Biochemist: What stands out on this surface is a lone glutamate in a tight loop, with a lysine before it and glycines close on either side. The target is the RNA-binding protein KhpA from Bacillota, a small KH-domain protein, and the binder is an antibody Fv.
Target: MEKLVKTIATALVDNKEAVEVTSRQDKHTVIIEIKADSKDLGKIIGKEGKIAKAIRTITKAAAIKSGEKVVVDILQ
Starting design, heavy then light chain: VH: QVQLVQSGAEVKKPGSSVKVSCKTSGGTSNYYYINWVRQAPGQGPEWMGRVFMASLSTNYAQKFQGRITITADKSTSTAYMELSSLTSEDTAIYYCAREDHLRGGGQFAYWGQGTLVTVSS VL: QSVLTQPPSASGTPGQRVTISCSGSSSNIGINDVNWYQHLPGTAPKLLMSSDDRRASGVPARFSGSKSGTSASLAISGLRSEDEADYYCASEDDDNDETVFGGGTKLTVL

The two are predicted to dock like this:
């Protein structure tokens, strides 16, 4: 999951070196956290938030196959 | 922290329009929606629409298409919801609610105090 | 006219466990997160649960959520008189690109 999310986020931003994707376990849920340069947050979120929704949708679909519940948070 | 403050209660006649404001204070980002939700007496909440504060893009519930206009002023962090052609069925408490896209799932983490709109002759 | 279906009322005595159901469809709960709101009349609604089972900040651990298929459930253990409120579920609906709500459940603590 981290590698999938990091690949997508890195492709969207200008400052690729600032992209950090980590995960932590909260009970039954894997929380995937995205950090990026503040100037690139709009590129990850999208004009209407639709890029962030697409990232979350893809990540949830992949998690069904692995049997995990996932949440994707974008850290500011 | 983040607070949403709405304009005061209004009494309107059928056929008129109402415009409710929602001012956001606190926070450091404009990557969020302001959502509008109303609740009539004895009914569940109804989502009416939203505006994305960074781009001012809007999305309206199909039920309100043609009667609703949502706008925003970035400089004052204020969103507005205008509902036209009012009938008595539009009597409700109107809420604004903030949905941050930094946290997924469509969650409305912050709510305004509500604005009572009464439509009567 | 609520898209999501909740029982209109629920009740329990202090210390008991109460559950509140929320039924939707494959276009909303089946593919999207379920959020829960607590609403005390005369106050603003408050986010209680997000992402099916994540408690909002400051929400006691006796509140828990779950989802299975197109249905969700909010559970309150160790029921207290201050839990008396209206409870609403919500989810995004991808067919209409809208947020949809349940009709609400009035919880009474006897």
């Amino acid at each position: 999951m981290e590698k999938l999310v990091k690949t997508i986020a890195t492709a969207l931003v200008d400052n690729k070196e600032a992209v950090e994707v980590t995960s932590r376990q909260d009970k039954h849920t894997v929380i995937i956290e995205i950090k990026a340069d503040s100037k690139d947050l709009g590129k990850i979120i999208g004009k209407e938030g639709k890029i962030a929704k697409a990232i979350r949708t893809i990540t949830k679909a992949a998690a069904i196959k692995s049997g995990e519940k996932v949440v994707v948070d974008i850290l500011q | 922290q983040v607070q949403l403050v709405q304009s005061g209660a209004e009494v309107k006649k059928p056929g008129s329009s109402v415009k409710v404001s929602c001012k956001t204070s606190g926070g450091t980002s404009n990557y969020y929606y302001i959502n509008w939700v109303r609740q009539a007496p004895g009914q569940g909440p109804e989502w009416m629409g939203r505006v994305f504060m960074a781009s001012l893009s809007t999305n309206y519930a199909q039920k309100f298409q043609g009667r609703i206009t949502i706008t925003a002023d970035k400089s004052t962090s204020t969103a507005y919801m205008e509902l036209s052609s009012l009938t008595s069925e539009d009597t409700a408490i109107y809420y604004c609610a903030r949905e941050d896209h930094l946290r997924g799932g469509g969650q409305f983490a912050y709510w305004g105090q509500g604005t009572l709109v009464t439509v009567s002759s | 006219q609520s898209v999501l279906t909740q029982p209109p009322s629920a009740s329990g005595t202090p210390g008991q466990r109460v559950t509140i159901s929320c039924s939707g469809s494959s276009s909303n709960i089946g593919i999207n997160d379920v959020n829960w709101y607590q609403h005390l009349p005369g106050t603003a609604p408050k986010l209680l649960m997000s992402s099916d089972d994540r408690r909002a900040s400051g929400v006691p651990a006796r509140f828990s959520g779950s989802k299975s298929g197109t249905s969700a459930s909010l559970a309150i253990s160790g029921l207290r008189s201050e839990d008396e409120a209206d409870y609403y579920c919500a989810s995004e609906d991808d067919d209409n690109d809208e947020t949809v709500f349940g009709g609400g459940t009035k919880l009474t603590v006897l």
Residues are numbered straight along each chain. What does the antibody face here?

Structural biologist: The glutamate is the target's Glu48, in the loop Gly46-Lys47-Glu48-Gly49. Around it lie greasy residues such as Ile45 and Ile74, and many positive charges, including Lys53, Arg56, Lys60 and Lys69. Heavy Phe52 lies over Lys47 and Glu48, heavy Leu102 reaches Ile74 and Gln76, and light-chain acids pair with target lysines. Nothing here was measured in a lab: the structures, and every call of better or worse, come from a structure prediction model's own scoring of the interface.

Biochemist: Take heavy Leu102→Phe + light Arg54→Pro. Leu102 is in CDR-H3, and Arg54, in CDR-L2, lies against the target's Ile31. Would you expect the pair to help this binder engage the target?

Structural biologist: No, the prediction is that it hinders engagement. Phe102 keeps Ile74 and Gln76 and adds Ile45, while Pro54 has no lasting contact. Light Asp52 also trades its salt bridge with Lys69 for one with Lys60. Proline is rigid and uncharged, so it may suit this loop poorly, but the pair alone can't show which mutation is responsible. The starting design remains the best design so far.

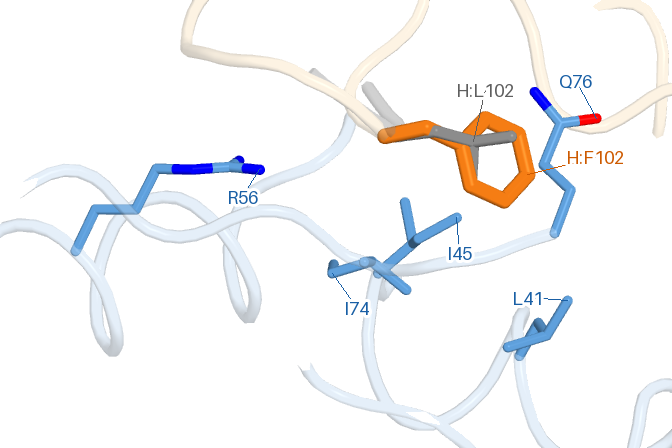
Close-up of heavy Leu102→Phe, with the old side chain gray, the new one orange and the target's Leu41, Ile45, Arg56, Ile74 and Gln76 blue. Each close-up shows one of several predicted models, with close polar atoms joined by dashes; the description keeps to bonds found in a majority of the models.

Biochemist: Now heavy Leu102→Phe by itself. Would that variant bind the target less well than the best design so far?

Structural biologist: No, about as well, by prediction. Phe102 again reaches Ile45 as well as Ile74 and Gln76, and its backbone stays bonded to that of Ile74. Its backbone hydrogen bond to Arg56 is gone, though, as is the salt bridge between light Glu92 and Lys53. The added aromatic contact may simply be offset by those losses. This also shifts suspicion for the previous result toward Pro54. The starting design stays in place.

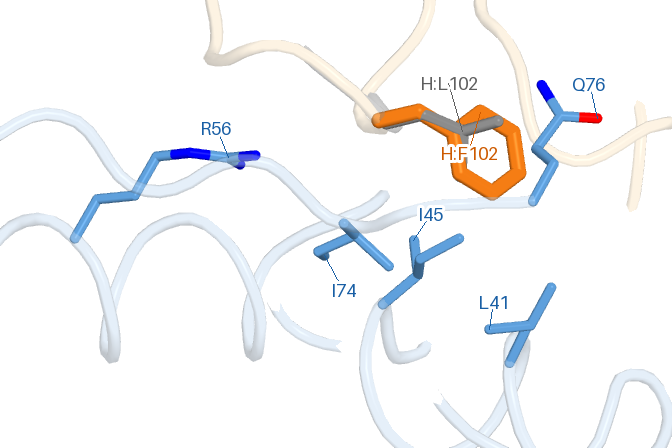
Close-up of heavy Leu102→Phe beside the target's Leu41, Ile45, Arg56, Ile74 and Gln76.

Biochemist: And heavy Leu102→Tyr, which adds a hydroxyl to that ring? Where does it stand relative to the best design so far?

Structural biologist: Level with it, in the model's estimate. Tyr102 covers the same three residues, Ile45, Ile74 and Gln76, and again the backbone bond to Arg56 and the Glu92 salt bridge disappear. The ring probably supplies most of the contact, with the hydroxyl adding no visible partner. The starting design is still the reference.

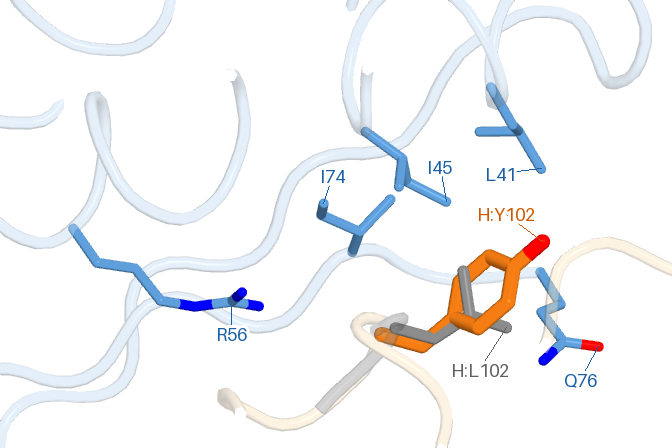
Close-up of heavy Leu102→Tyr beside the target's Leu41, Ile45, Arg56, Ile74 and Gln76.

Biochemist: Next, heavy Leu102→Arg + light Asp52→Ile. Asp52, in CDR-L2, forms a salt bridge with the target's Lys69. Would you expect this to help?

Structural biologist: No, it is predicted to hinder engagement. Arg102 keeps its backbone bonds and still touches Ile74, but loses Gln76. Ile52 can't pair with Lys69 and only grazes it. Adding a positive charge to one chain and removing a negative one from the other plausibly suits such a basic surface badly. The two effects can't be separated here. The starting design is kept.

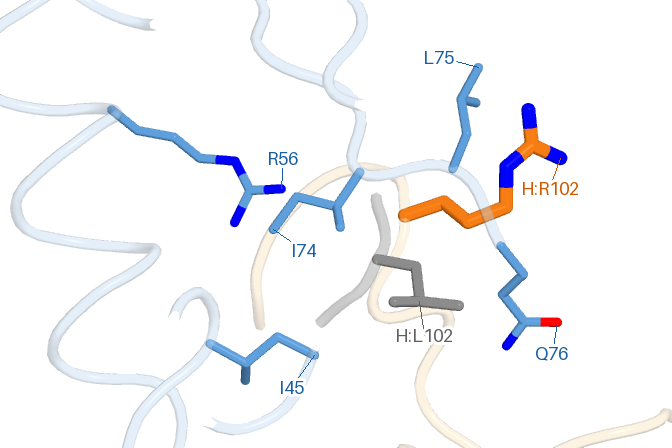
Close-up of heavy Leu102→Arg beside the target's Ile45, Arg56, Ile74, Leu75 and Gln76.

Biochemist: Heavy Phe52, in CDR-H2, sits over Lys47 and Glu48. Would the Phe52→Tyr variant bind less well than the best design so far?

Structural biologist: Yes, less well, according to the prediction. Tyr52 still lies against Glu48 but no longer against Lys47, and neighbouring heavy Ser55 loses Lys47 too. The ring is retained, so the likely problem is the added polar hydroxyl, which finds no partner in the model. The starting design remains the one to beat.

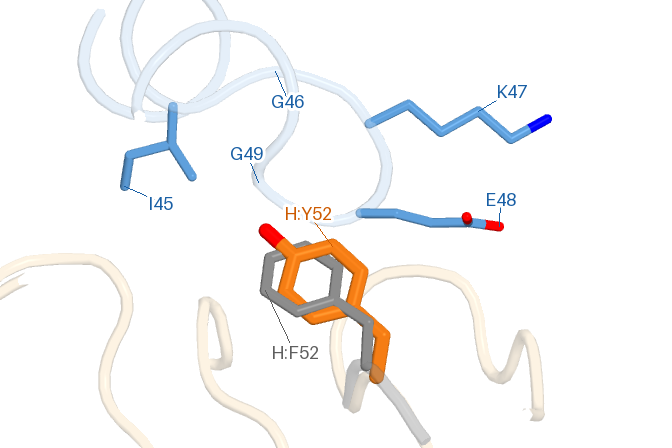
Close-up of heavy Phe52→Tyr beside the target's Ile45, Gly46, Lys47, Glu48 and Gly49.

Biochemist: Light Asp53, also in CDR-L2, is near the target's Thr29 and Lys69. Where does Asp53→Ser stand?

Structural biologist: Level with the best design so far, as modelled. Asp53 makes only marginal contact with those two residues, and so does Ser53. Little was at stake, which probably explains the flat result, even though an acid near a lysine looks useful on paper. The starting design carries on unchanged.

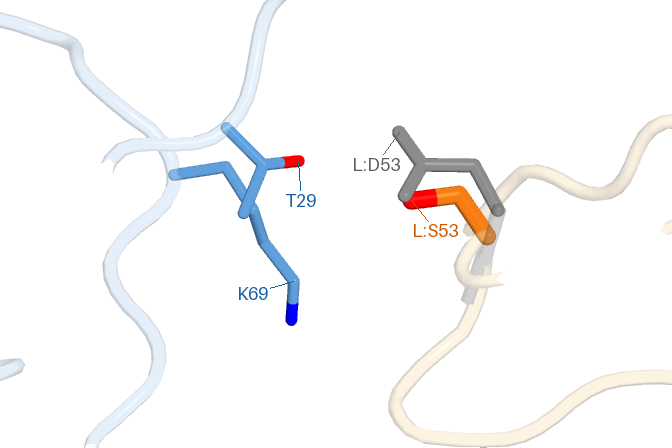
Close-up of light Asp53→Ser beside the target's Thr29 and Lys69.

Biochemist: Consider heavy Tyr31→Phe + heavy Ser57→Glu. Tyr31, in CDR-H1, lies against Leu41, Gly42 and Ile45 and hydrogen-bonds to the backbone of Gly42. Ser57, in CDR-H2, hydrogen-bonds to Glu48. Would the pair help?

Structural biologist: No, it is expected to hinder engagement. Phe31 keeps Gly42 and Ile45 but loses Leu41 and the hydroxyl's hydrogen bond. Glu57 replaces a hydrogen bond with two negative charges facing each other. That repulsion is the likelier culprit, since several designs that ranked level had also lost the Tyr31 hydrogen bond, but neither mutation was tested alone. The starting design stays.

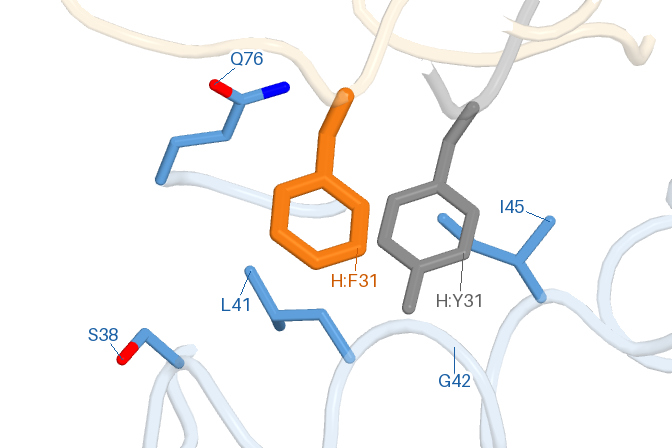
Close-up of heavy Tyr31→Phe beside the target's Ser38, Leu41, Gly42, Ile45 and Gln76.

Biochemist: Now two CDR-H3 changes, heavy His101→Phe + heavy Gly104→Asp. His101 touches Ile45 and Gly49, and Gly104 only brushes Arg56. Would this variant bind less well than the best design so far?

Structural biologist: No, it is predicted to bind far better. Phe101 keeps the backbone bond to Arg56 and spreads over Ile45, Glu48, Gly49 and Lys53. Asp104 forms salt bridges with Arg56 and Lys60, hydrogen-bonds to the backbone of Val72, and lies along Val71 and Val72. Light Asp33 and Glu92 lose their lysine partners. A greasy ring over the loop and an acid among basic residues both make chemical sense, though their shares are unknown. This double mutant becomes the best design so far.

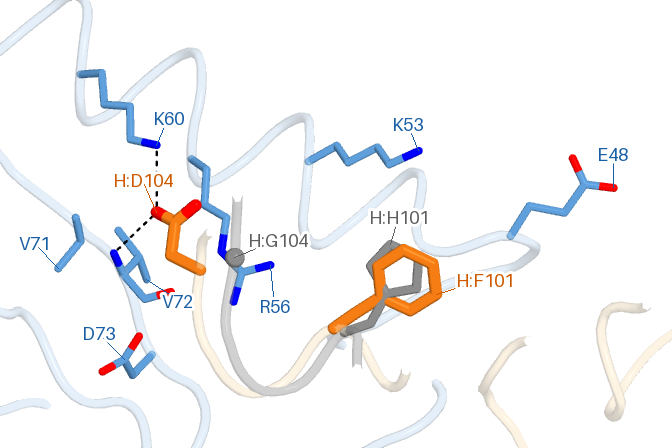
Close-up of heavy His101→Phe and Gly104→Asp beside the target's Glu48, Lys53, Arg56, Lys60, Val71, Val72 and Asp73.

Biochemist: In that new design, light Arg54 lies on Val71 and forms a salt bridge with the target's Asp73. Where does light Arg54→Asp stand?

Structural biologist: Level with the best design so far, by prediction. Asp54 gives up both contacts and sits near another acid, the target's Asp26. Elsewhere, heavy Tyr33 gains a hydrogen bond to the backbone of Glu48 and contact with Lys53, and heavy Phe52 reaches Ile45. Those gains may compensate. The Phe101, Asp104 design is carried forward with Arg54 intact.

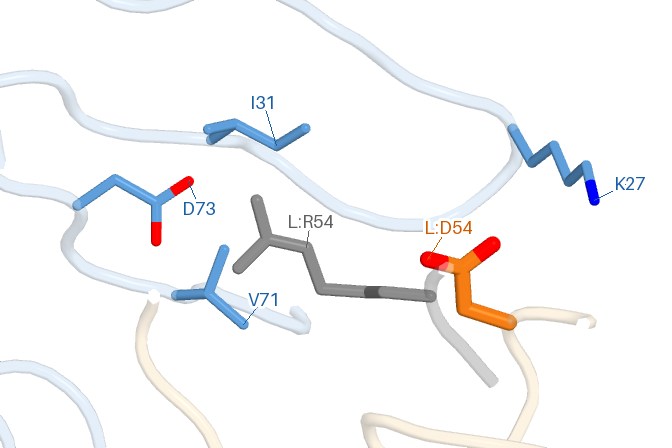
Close-up of light Arg54→Asp beside the target's Lys27, Ile31, Val71 and Asp73.

Biochemist: What if heavy Phe101→His restores the original residue while Asp104 stays? Would you expect that to help?

Structural biologist: No, the model expects it to hinder engagement. His101 keeps Gly49 and the backbone bond to Arg56, but loses Ile45, Glu48 and Lys53. New polar contacts, including a salt bridge between heavy Arg103 and Asp73, don't make up the difference. Since this is a single change, it supports Phe101 directly: the larger, greasier ring probably suits Ile45 better. Phe101 is retained.

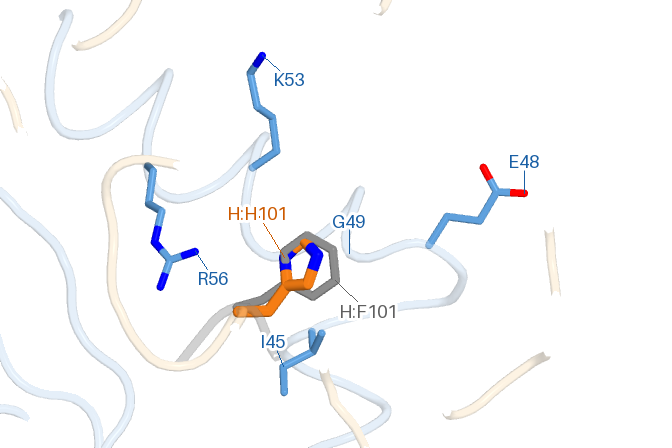
Close-up of heavy Phe101→His beside the target's Ile45, Glu48, Gly49, Lys53 and Arg56.

Biochemist: Next is heavy Asp104→Leu + light Arg54→Asn. Would this variant bind less well than the best design so far?

Structural biologist: Yes, far less well, as predicted. The model can't settle either new side chain in a reliable position, and the contacts of both original residues vanish, including the Asp104 salt bridges. A greasy leucine beside Arg56 and Lys60 is a plausible cause. Arg54→Asp was tolerated, which also points toward position 104, but asparagine's part is untested. The best design so far is unchanged.

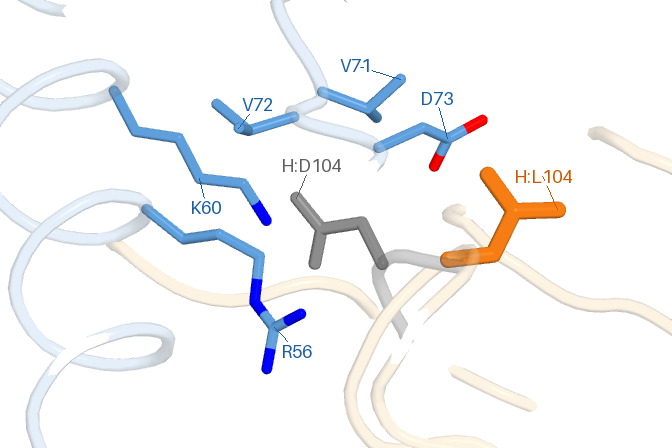
Close-up of heavy Asp104→Leu beside the target's Arg56, Lys60, Val71, Val72 and Asp73.

Biochemist: Heavy Tyr33, in CDR-H1, lies against Glu48. Where does heavy Tyr33→Ser + heavy Asp104→Gly stand?

Structural biologist: Level with the best design so far, in the prediction, which is surprising given what is removed. Ser33 holds no lasting contact and Gly104 only grazes Arg56. Meanwhile heavy Arg103 pairs with Asp73, and heavy Ala54 reaches Lys47. Those new contacts may cover the loss. So Asp104's many bonds don't prove it indispensable. Tyr33 and Asp104 both stay in the reference.

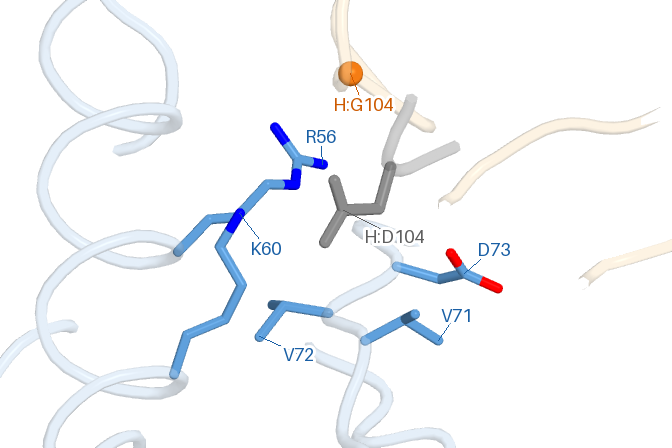
Close-up of heavy Asp104→Gly beside the target's Arg56, Lys60, Val71, Val72 and Asp73.

Biochemist: Heavy Ser55, in CDR-H2, just grazes Lys47. Would heavy Ser55→Phe + heavy Phe101→His help the binder engage?

Structural biologist: No, it is predicted to hinder engagement badly. Phe55 covers Lys47, but heavy Phe52 leaves that lysine and shifts to Ile45. His101 again loses Ile45, Glu48 and Lys53. His101 alone ranked worse by a smaller margin, so Phe55 seems to add harm, perhaps because a bulky ring crowds a place that held a small serine. The best design so far holds.

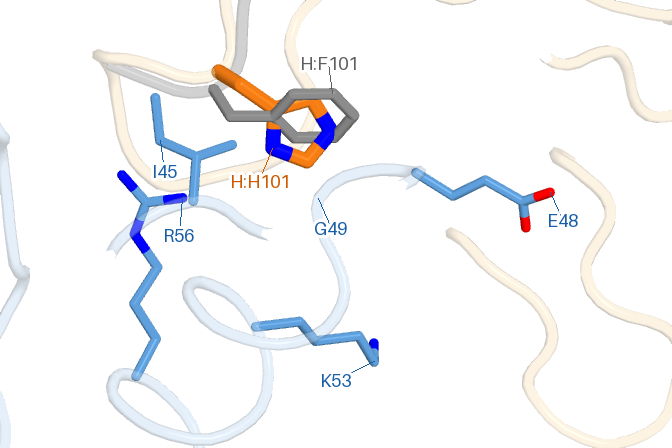
Close-up of heavy Phe101→His beside the target's Ile45, Glu48, Gly49, Lys53 and Arg56.

Biochemist: Would heavy Tyr33→Leu + heavy Leu102→Gly bind less well than the best design so far?

Structural biologist: Yes, less well, by prediction. Leu33 loses Glu48. Gly102 keeps the backbone bonds to Arg56 and Ile74 but has no side chain to cover Ile74 and Gln76. That missing greasy surface is a reasonable explanation, especially as Ser33 also lost Glu48 in a design that ranked level. Still, the two mutations came together. Neither is kept.

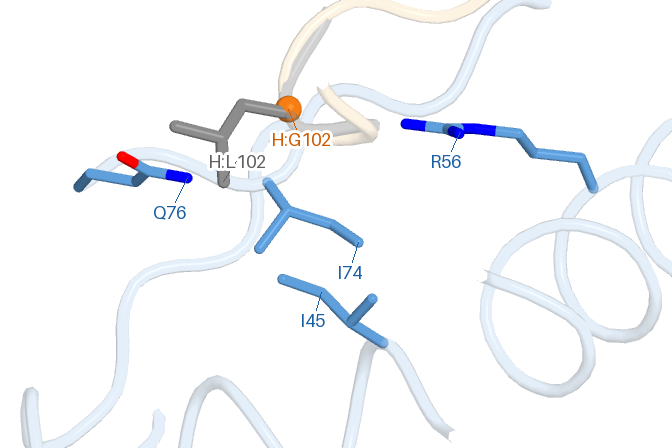
Close-up of heavy Leu102→Gly beside the target's Ile45, Arg56, Ile74 and Gln76.

Biochemist: In the current reference, light Asp52 only skims Lys69. Where does Asp52→Leu stand?

Structural biologist: Level with the best design so far, as modelled. Leu52 rests more fully against Lys69, yet the ranking doesn't move. Contact with the lysine's carbon chain is probably worth little more than the loose approach of the acid. Asp52 stays.

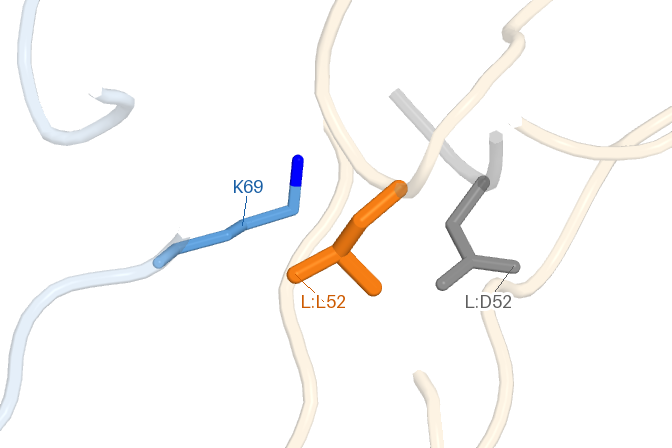
Close-up of light Asp52→Leu beside the target's Lys69.

Biochemist: Return to heavy Phe52, still over Lys47 and Glu48. Lysine could pair with that glutamate. Would you expect Phe52→Lys to help?

Structural biologist: No, it is predicted to hinder engagement severely. Lys52 does form the salt bridge with Glu48, but the ring's cover over Lys47 and Glu48 is gone. One charge pair apparently can't replace that aromatic surface, and a second positive charge near Lys47 is probably unwelcome. Phe52 is retained.

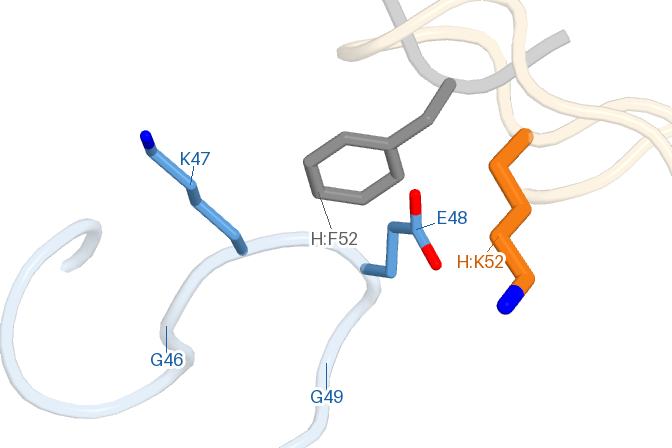
Close-up of heavy Phe52→Lys beside the target's Gly46, Lys47, Glu48 and Gly49.

Biochemist: Heavy Leu102→Phe can be asked again, now alongside Phe101 and Asp104. Would it bind less well than the best design so far?

Structural biologist: No, it is predicted to bind better. Phe102 adds Ile45 to Ile74 and Gln76, and this time keeps its backbone bonds to both Arg56 and Ile74. Phe101 gives up Lys53. In the starting design the same mutation cost the Arg56 bond and ranked level, so the benefit seems to depend on its surroundings. Phe102 joins the best design so far.

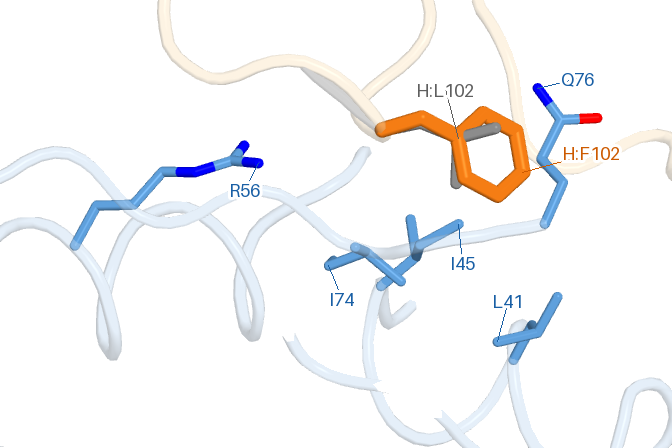
Close-up of heavy Leu102→Phe beside the target's Leu41, Ile45, Arg56, Ile74 and Gln76.

Biochemist: Heavy Gly106, further along CDR-H3, has no lasting contact with the target. Where does Gly106→Glu stand?

Structural biologist: Ahead of the best design so far, according to the prediction. Yet Glu106 doesn't touch the target either, so the contacts don't explain the gain. A negative charge facing a basic target might help from a distance, but that is only a guess. Glu106 is carried forward.

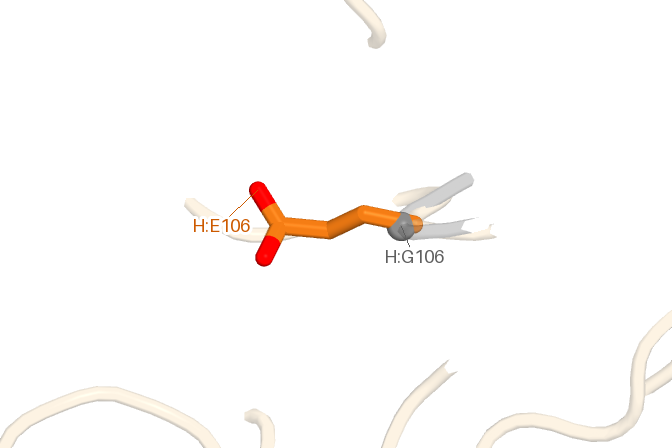
Close-up of heavy Gly106→Glu, with no target residue close enough to be drawn.

Biochemist: Which design is the overall best, then?

Structural biologist: The one carrying heavy His101→Phe, Leu102→Phe, Gly104→Asp and Gly106→Glu, predicted to bind far better than the starting design.
Final design, heavy then light chain: VH: QVQLVQSGAEVKKPGSSVKVSCKTSGGTSNYYYINWVRQAPGQGPEWMGRVFMASLSTNYAQKFQGRITITADKSTSTAYMELSSLTSEDTAIYYCAREDFFRDGEQFAYWGQGTLVTVSS VL: QSVLTQPPSASGTPGQRVTISCSGSSSNIGINDVNWYQHLPGTAPKLLMSSDDRRASGVPARFSGSKSGTSASLAISGLRSEDEADYYCASEDDDNDETVFGGGTKLTVL

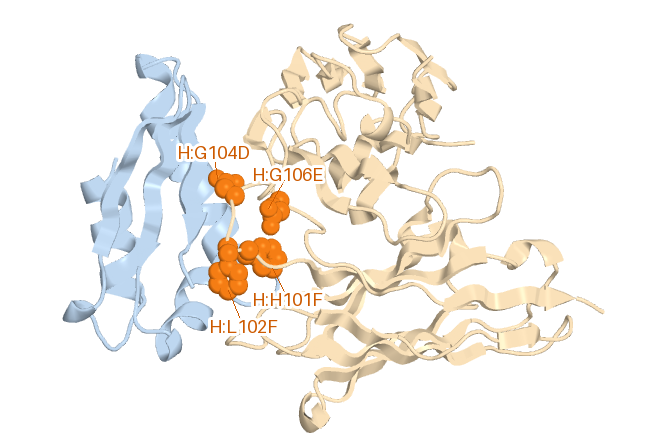
The whole final complex, with the target pale blue, the binder pale orange and the side chains that differ from the start as orange spheres.

Biochemist: What does this target want from a binder?

Structural biologist: The predictions favor aromatic, greasy cover from the heavy chain. Phe52 belongs over Lys47 and Glu48: tyrosine ranked worse there and lysine far worse. Phe101 suits Ile45 and the glycine loop better than histidine. At 102, phenylalanine pays off beside Phe101 and Asp104, while arginine and glycine appeared only in poorer designs, each with a second mutation.

Biochemist: And the charges?

Structural biologist: Asp104 matches Arg56 and Lys60, but glycine ranked level there alongside Ser33, so an acid looks suitable rather than essential. Leucine is best avoided, with some doubt because Asn54 came with it. Near Glu48, avoid another acid at heavy 57, and keep heavy 55 small; both cautions come from paired mutations. The light chain is more forgiving: single changes at 52, 53 and 54 ranked level, though proline at 54 looks risky. Glu106 is favored for reasons the contacts don't show.